# Substitutions in a minibinder against human Mucin-6

The target is human Mucin-6 (MUC6).

Target sequence: GHCSLEGGSFVTTFDARPYRFHGTCTYILLQSPQLPEDGALMAVYDKSGVSHSETSLVAVVYLSRQDKIVISQDEVVTNNGEAKWLPYKTRNITVFRQTSTHLQMATSFGLELVVQLRPIFQAYVTVGPQFRGQTRGLCGNFNGDTTDDFTTSMGIAEGTASLFVDSWRAGNCPAALERETDPCS

Starting binder sequence: GSEELFERAKELIDRAIEAARRGDFEEAKRLLDEAFKLIEEAARRGLDEDLIEALRWAAKLVREGIEAGNPKLIRIAKYILMIVYWEVERR

Predicted structure:
């Protein structure tokens, strides 16, 4: 399964449902019982002067009881508050420079993250087949059905991206701009 | 209670980030020293260890950013503070 976070706050779910949102928050991209130690993948969005979108991706965070890995648009990788030289390896996770413009986080538990650093900070999430039907968050539920990919943190399938995205907020931030819609795509 | 110390420590780290961003490193260090004291008091009062570690994580990055002259670490500390409330809600 593939989920992408591309410029201007565009997302394509594991079931290939595209959407866009506007927000300046941390959001849960992926939670699953397949991630060890209560793992979650999160995305941080902030205002940007780089594109004509109102918000853009600024960091991706993998968080579990063992690891707190941040990959930022500033090309810095940290774990548990310490900056790390690449290649960086833990027991289950390896982070390395894939190319001059891309970083990769590979794991032993079927999660792979590729981060494009330039020209625009973007992220590409790949999960193995064991995740099928067992994901939640902005990347959807990976059940082969796009009609319920907008399932909220309370388990309610919504028809609009804004309610769905707002339900997956994480961190200290105001509610998303629920009345705004993207006039372009 | 320990939650009040946690919230105050978080506020002190956020203020330290702001001071460091404008180059006021003496003020940033002072705020961090106070924050570490509150974090350790909250830990003694039995605040959840994961929350304590998250605050230590953010404060450590601000200190490292100041010491290394690396503003990227200070920006990452801000992203971490944005996540700390989610750790509370997870519980």
């Amino acid at each position: 399964g593939h989920c992408s976070l591309e410029g201007g706050s565009f997302v394509t779910t594991f079931d290939a449902r595209p959407y866009r949102f506007h927000g300046t928050c941390t959001y849960i991209l992926l939670q699953s019982p397949q991630l060890p130690e209560d793992g979650a993948l999160m995305a941080v969005y902030d205002k940007s002067g780089v594109s004509h979108s109102e918000t853009s991706l600024v960091a991706v965070v993998y968080l579990s009881r063992q690891d707190k890995i941040v990959i930022s648009q500033d090309e810095v990788v940290t774990n548990n508050g310490e900056a790390k030289w690449l290649p960086y390896k833990t027991r289950n996770i390896t982070v390395f420079r894939q190319t001059s413009t891309h970083l990769q986080m590979a794991t032993s538990f079927g999660l792979e993250l590729v981060v494009q650093l330039r020209p625009i900070f973007q992220a590409y999430v790949t999960v193995g087949p064991q995740f099928r039907g067992q994901t939640r968050g902005l990347c959807g539920n990976f059940n082969g059905d796009t009609t319920d990919d907008f399932t909220t943190s309370m388990g309610i399938a919504e028809g609009t991206a804004s309610l769905f995205v707002d339900s997956w907020r994480a961190g200290n931030c105001p509610a998303a701009l629920e009345r705004e819609t993207d006039p372009c795509s | 209670g320990s939650e009040e110390l946690f919230e105050r420590a978080k506020e002190l780290i956020d203020r330290a980030i702001e001071a460091a961003r404008r180059g006021d490193f003496e003020e940033a260090k002072r705020l961090l020293d106070e924050a570490f004291k509150l974090i350790e008091e909250a830990a003694r009062r039995g605040l959840d260890e994961d929350l304590i570690e998250a605050l230590r994580w953010a404060a450590k990055l601000v200190r490292e950013g100041i010491e290394a002259g690396n503003p990227k670490l200070i920006r990452i500390a801000k992203y971490i503070l944005m996540i700390v409330y989610w750790e509370v809600e997870r519980r």

All structures and binding effects described here are computed predictions, not laboratory measurements.

## Trial 1: Tyr79→Trp, Ile76→Val and Trp57→Tyr

Is the binder weaker or stronger with Tyr79→Trp and Ile76→Val in helix 4 and Trp57→Tyr in helix 3?

Prediction: Neither. Both this variant and the starting design fare poorly, and neither can be placed reliably on the target. The starting design remains the reference, the best so far, on which each trial builds.

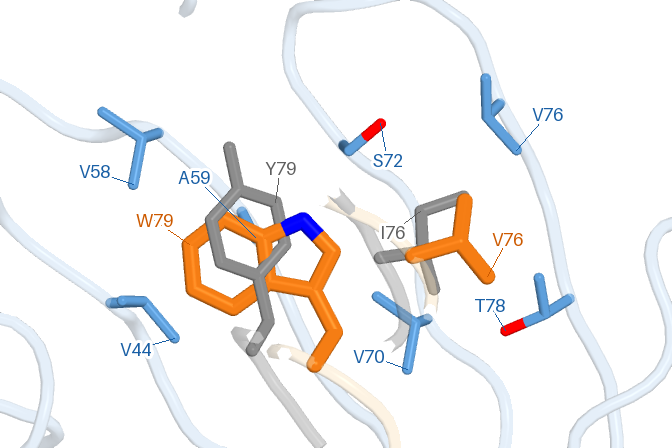
Tyr79→Trp and Ile76→Val, with old side chains gray, new ones orange, and target residues including Val44, Val58 and Val70 blue. Dashes in these pictures mark polar contacts in a single prediction; the discussion ignores those that don't recur across predictions.

## Trial 2: Ile76→Val, Tyr79→Trp and Met82→Thr

How do Ile76→Val, Tyr79→Trp and Met82→Thr alter recognition of the target?

Prediction: Recognition is unchanged and still poor. These helix 4 substitutions, which include a small polar threonine, yield no dependable binding geometry. The reference stays.

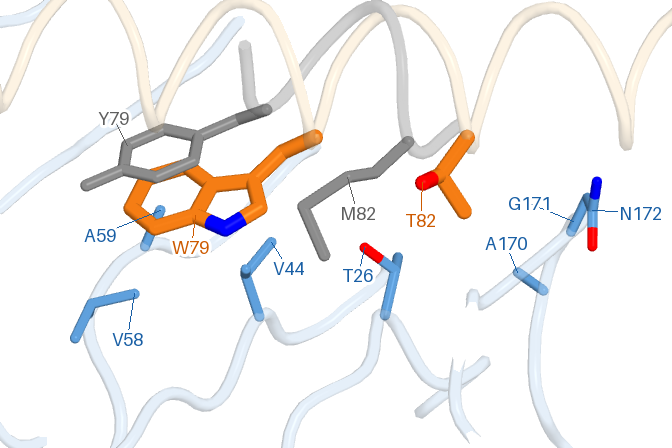
Tyr79→Trp and Met82→Thr with target Thr26, Val44 and Ala170.

## Trial 3: Trp57→Tyr, Ile80→Leu and Met82→Gln

Is binding increased, decreased or unchanged by Trp57→Tyr, Ile80→Leu and Met82→Gln?

Prediction: Unchanged. With a reshaped hydrocarbon side chain and a polar amide on helix 4, the binder's placement remains uncertain. Nothing is carried forward.

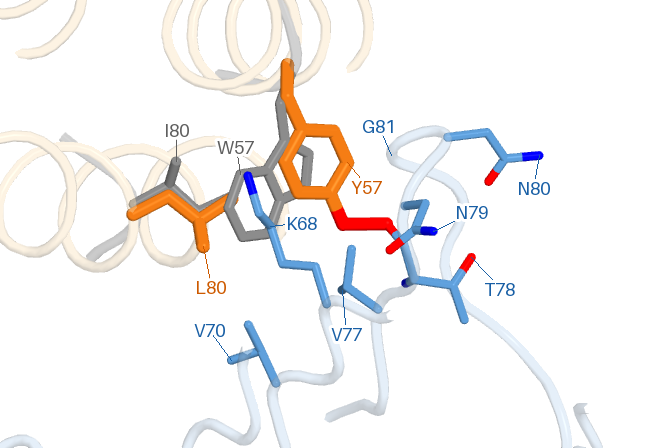
Trp57→Tyr and Ile80→Leu with target Lys68, Val70 and Asn80.

## Trial 4: Trp57→Tyr and Trp86→Phe

Would the binder bind better or worse after Trp57→Tyr and Trp86→Phe?

Prediction: Neither, it should be similarly poor. Smaller aromatic rings on helices 3 and 4 leave no trustworthy contacts to interpret, and the reference stands.

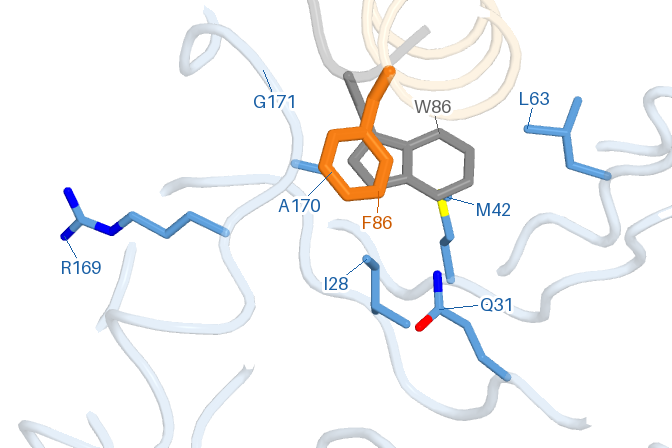
Trp86→Phe with target Ile28, Met42 and Ala170.

## Trial 5: Trp57→Tyr, Ile76→Val and Ile80→Leu

Do Trp57→Tyr, Ile76→Val and Ile80→Leu impair binding?

Prediction: No, they improve it, and the binder now adopts a credible position. Its Tyr57 rests against target Lys68, Asn80 and Gly81. Binder Val76 meets the target's strand residues Val70, Val76 and Thr78, and binder Leu80 also touches target Val70.

Aliphatic side chains plausibly suit this largely nonpolar patch. Each substitution has already appeared in a poor variant, however, so credit goes to the combination, which becomes the reference.

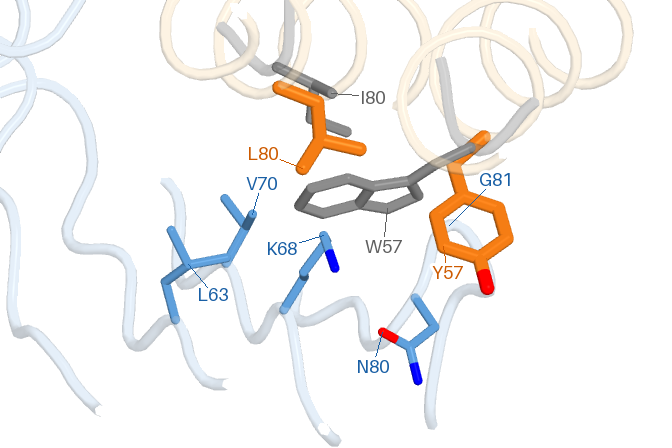
Trp57→Tyr and Ile80→Leu with target Lys68, Val70, Asn80 and Gly81.

## Trial 6: Lys10→Ser

Does Lys10→Ser compromise binding relative to the reference?

Prediction: No, it roughly matches it. On helix 1, Lys10 only grazes target Asn172, and the shorter serine makes no lasting contact. Some contacts change elsewhere, but the lysine apparently contributes little. The reference is kept.

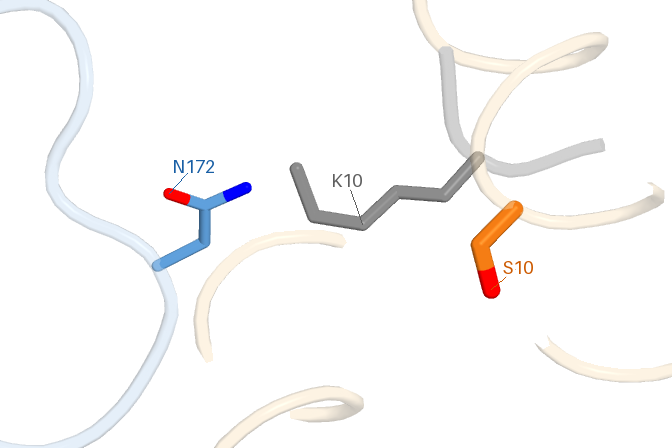
Lys10→Ser with target Asn172.

## Trial 7: Ala77→Val, Lys78→Ala and Met82→Val

Weaker or stronger: the binder with Ala77→Val, Lys78→Ala and Met82→Val?

Prediction: Much stronger. On helix 4, Met82 lies against target Cys25 and Val44, whereas Val82 just brushes Thr26 and Ala170. Binder positions 77 and 78 have no persistent target contact before or after.

The binder shifts, bringing its Leu80 against target Lys68 and its Trp86 against target Gly171. Its Tyr57 leaves target Asn80 and Gly81, and its Lys60 loses a salt bridge to target Glu82. Helix 4 may sit better this way, though no substitution is tested alone. All three enter the reference.

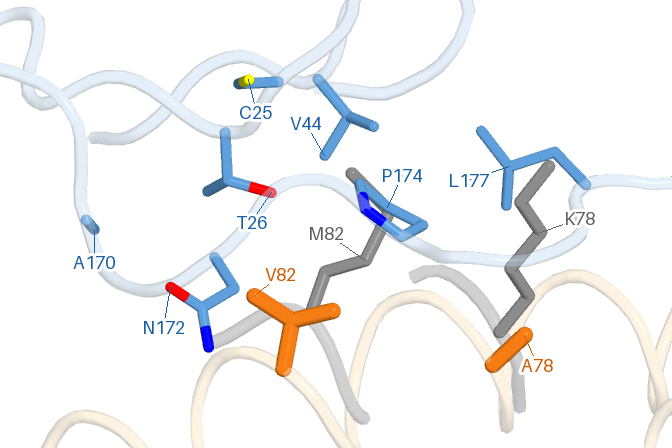
Met82→Val and Lys78→Ala with target Cys25, Thr26, Val44 and Ala170.

## Trial 8: Tyr79→Trp and Ile83→Val

How do Tyr79→Trp and Ile83→Val alter the way the binder recognises the target?

Prediction: Recognition is essentially unchanged. Tryptophan keeps tyrosine's contacts with target Val44, Val58 and Ala59 and adds Ser72. The shorter Val83 retains target Met42 and Leu63 but exchanges Val61 for Lys68. Both preserve hydrophobic packing on the strands, which may explain the tie. Neither is adopted.

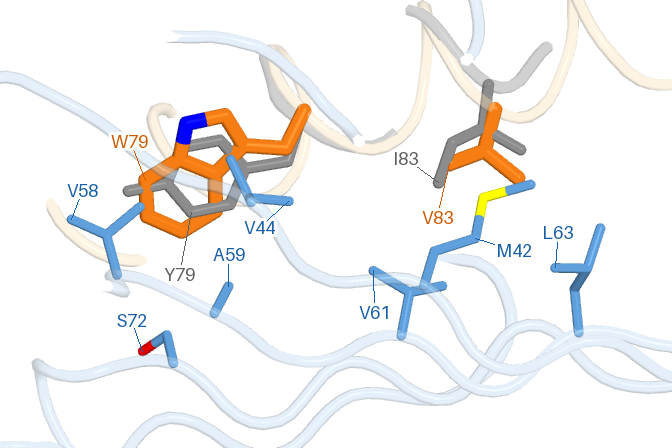
Ile83→Val and Tyr79→Trp with target Met42, Val44, Val61 and Leu63.

## Trial 9: Tyr79→Trp

Does Tyr79→Trp alone leave binding increased, decreased or unchanged?

Prediction: About unchanged. The larger ring again extends to target Ser72, but either aromatic seems sufficient to cover Val44, Val58 and Ala59. The reference holds.

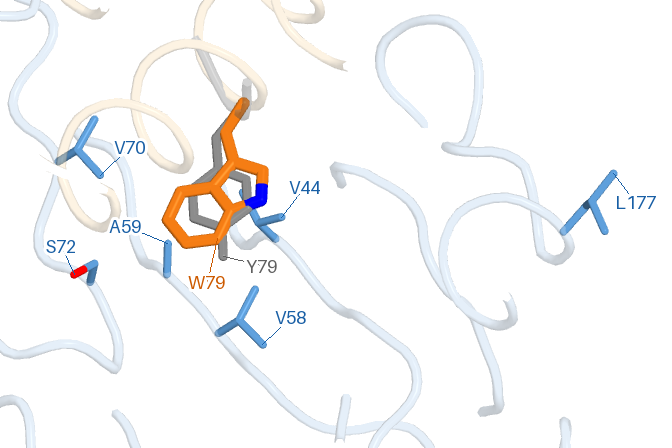
Tyr79→Trp with target Val44, Val58, Ala59 and Ser72.

## Trial 10: Val77→Ala and Tyr79→Trp

Would binding be better or worse after Val77→Ala and Tyr79→Trp?

Prediction: Far worse, apparently. The binder moves, and Trp79 adds target Val70, Ser72 and Leu177 to tyrosine's contacts. Meanwhile, binder Leu80 loses target Lys68 and Val70, and binder Val76 parts from target Val76.

Since Tyr79→Trp alone is neutral, the loss points to Val77→Ala, although neither residue at 77 steadily touches the target. Valine's extra bulk may support helix 4 from within the binder. The variant is dropped.

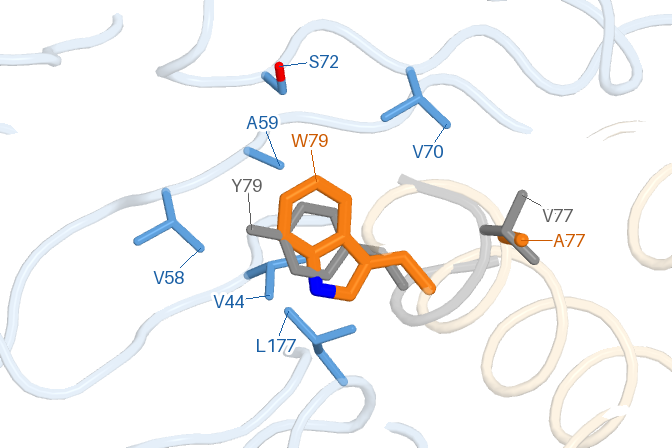
Tyr79→Trp and Val77→Ala with target Val44, Val70, Ser72 and Leu177.

## Trial 11: Asp50→Glu, Tyr79→Trp and Tyr85→Trp

Do Asp50→Glu, Tyr79→Trp and Tyr85→Trp impair binding to the target?

Prediction: No, they improve it. Trp79 covers the same patch as tyrosine, plus target Ser72. Elsewhere, binder Tyr57 gains packing against target Lys68 and Asn80, and a hydrogen bond to the latter.

Trp79 alone brings no gain, suggesting a role for Glu50 on helix 3, Trp85 on helix 4, or both. Neither position holds a target contact before or after, so the mechanism is unclear. This variant becomes the reference.

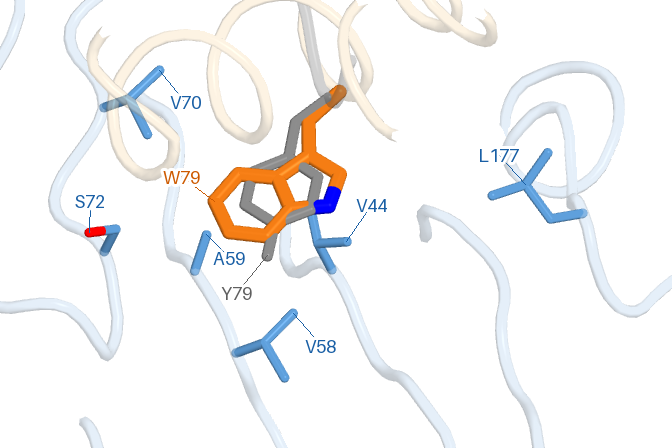
Tyr79→Trp with target Val44, Val58, Ala59 and Ser72.

## Trial 12: Gly65→Ala, Ile83→Val and Glu89→Asp

Do Gly65→Ala, Ile83→Val and Glu89→Asp compromise binding relative to the reference?

Prediction: No, the variant is comparable. Binder positions 65 and 89 form no stable target contacts in either design. Val83 gives up target Met42 and Val61, keeps Leu63 and gains Lys68. Binder Trp86 and Glu87 also settle against target Leu63, perhaps compensating. The reference is unchanged.

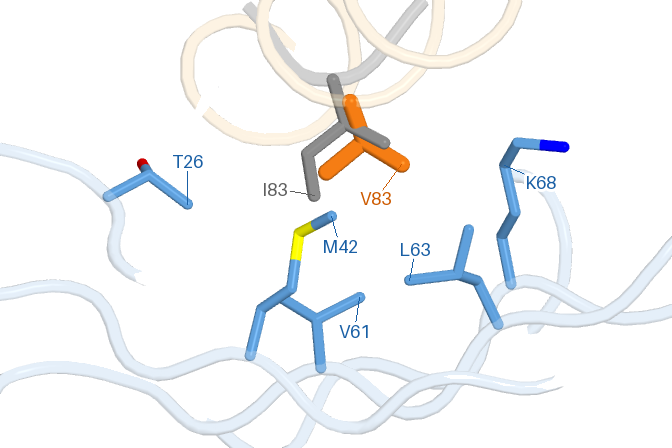
Ile83→Val with target Met42, Val61, Leu63 and Lys68.

## Trial 13: Val82→Asn

Is the binder weaker or stronger with Val82→Asn?

Prediction: Neither. Valine sits against target Pro174, while asparagine skims Gly171 and Asn172. This loop-facing position may be exposed enough to tolerate a polar amide. The reference keeps valine.

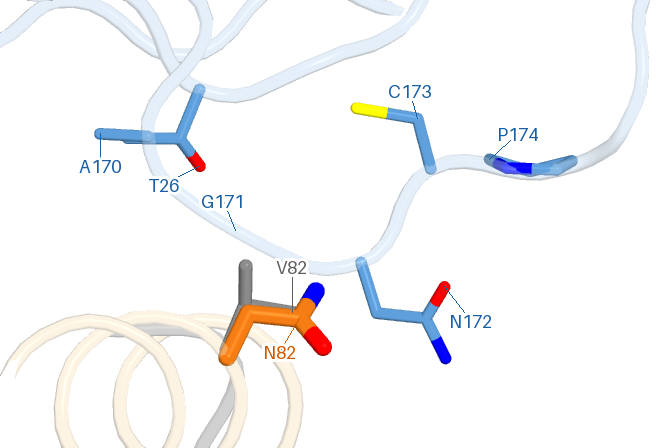
Val82→Asn with target Gly171, Asn172 and Pro174.

## Trial 14: Glu18→Val and Leu73→His

How do Glu18→Val and Leu73→His affect recognition of the target?

Prediction: Recognition worsens. On helix 1, position 18 switches from target Ala175 to Ala176. On helix 4, leucine's packing against target Ala83 gives way to a histidine hydrogen bond with the backbone of target Gly81. That bond may not repay the lost nonpolar contact, or valine may suit helix 1 less well than glutamate. The effects cannot be separated, and neither substitution is kept.

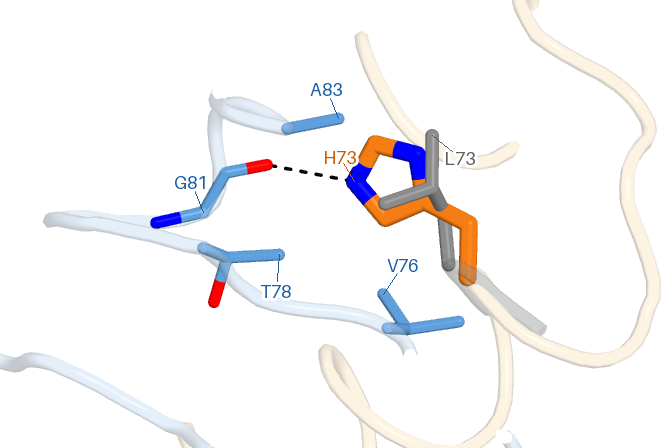
Leu73→His with target Gly81 and Ala83.

## What does this target want from a binder?

The best design comes from trial 11 and is predicted to bind far better than the start.

Final sequence: GSEELFERAKELIDRAIEAARRGDFEEAKRLLDEAFKLIEEAARRGLDEELIEALRYAAKLVREGIEAGNPKLIRVVAWLLVIVWWEVERR

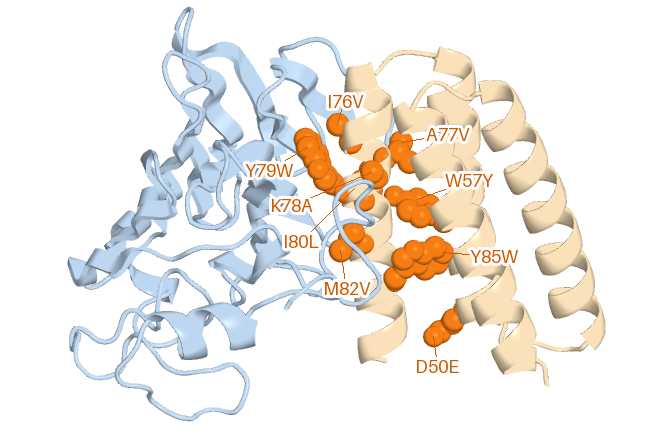
The whole final complex, with the target pale blue, the binder pale orange and side chains that differ from the start as orange spheres.

The predictions favor a hydrophobic face on helix 4 laid across the target's strands. Aliphatic Val76 and Leu80 cover the area around target Val70, and an aromatic at 79 covers target Val44, Val58 and Ala59. Binder Ile83 meets target Met42, Val61 and Leu63, with valine a tolerated replacement, while binder Trp86 reaches target Ile28, Met42 and Ala170.

Polar contacts border this face in the model. Binder Tyr57 hydrogen-bonds to target Asn80, and binder Arg75 and Glu87, neither of them varied, form salt bridges with target Asp74 and Lys68, respectively. Binder position 82 accepts valine or asparagine.

The predictions disfavor combining Glu18→Val with Leu73→His and, at least alongside Trp79, shrinking binder Val77 to alanine, even though that valine has no lasting contact with the target.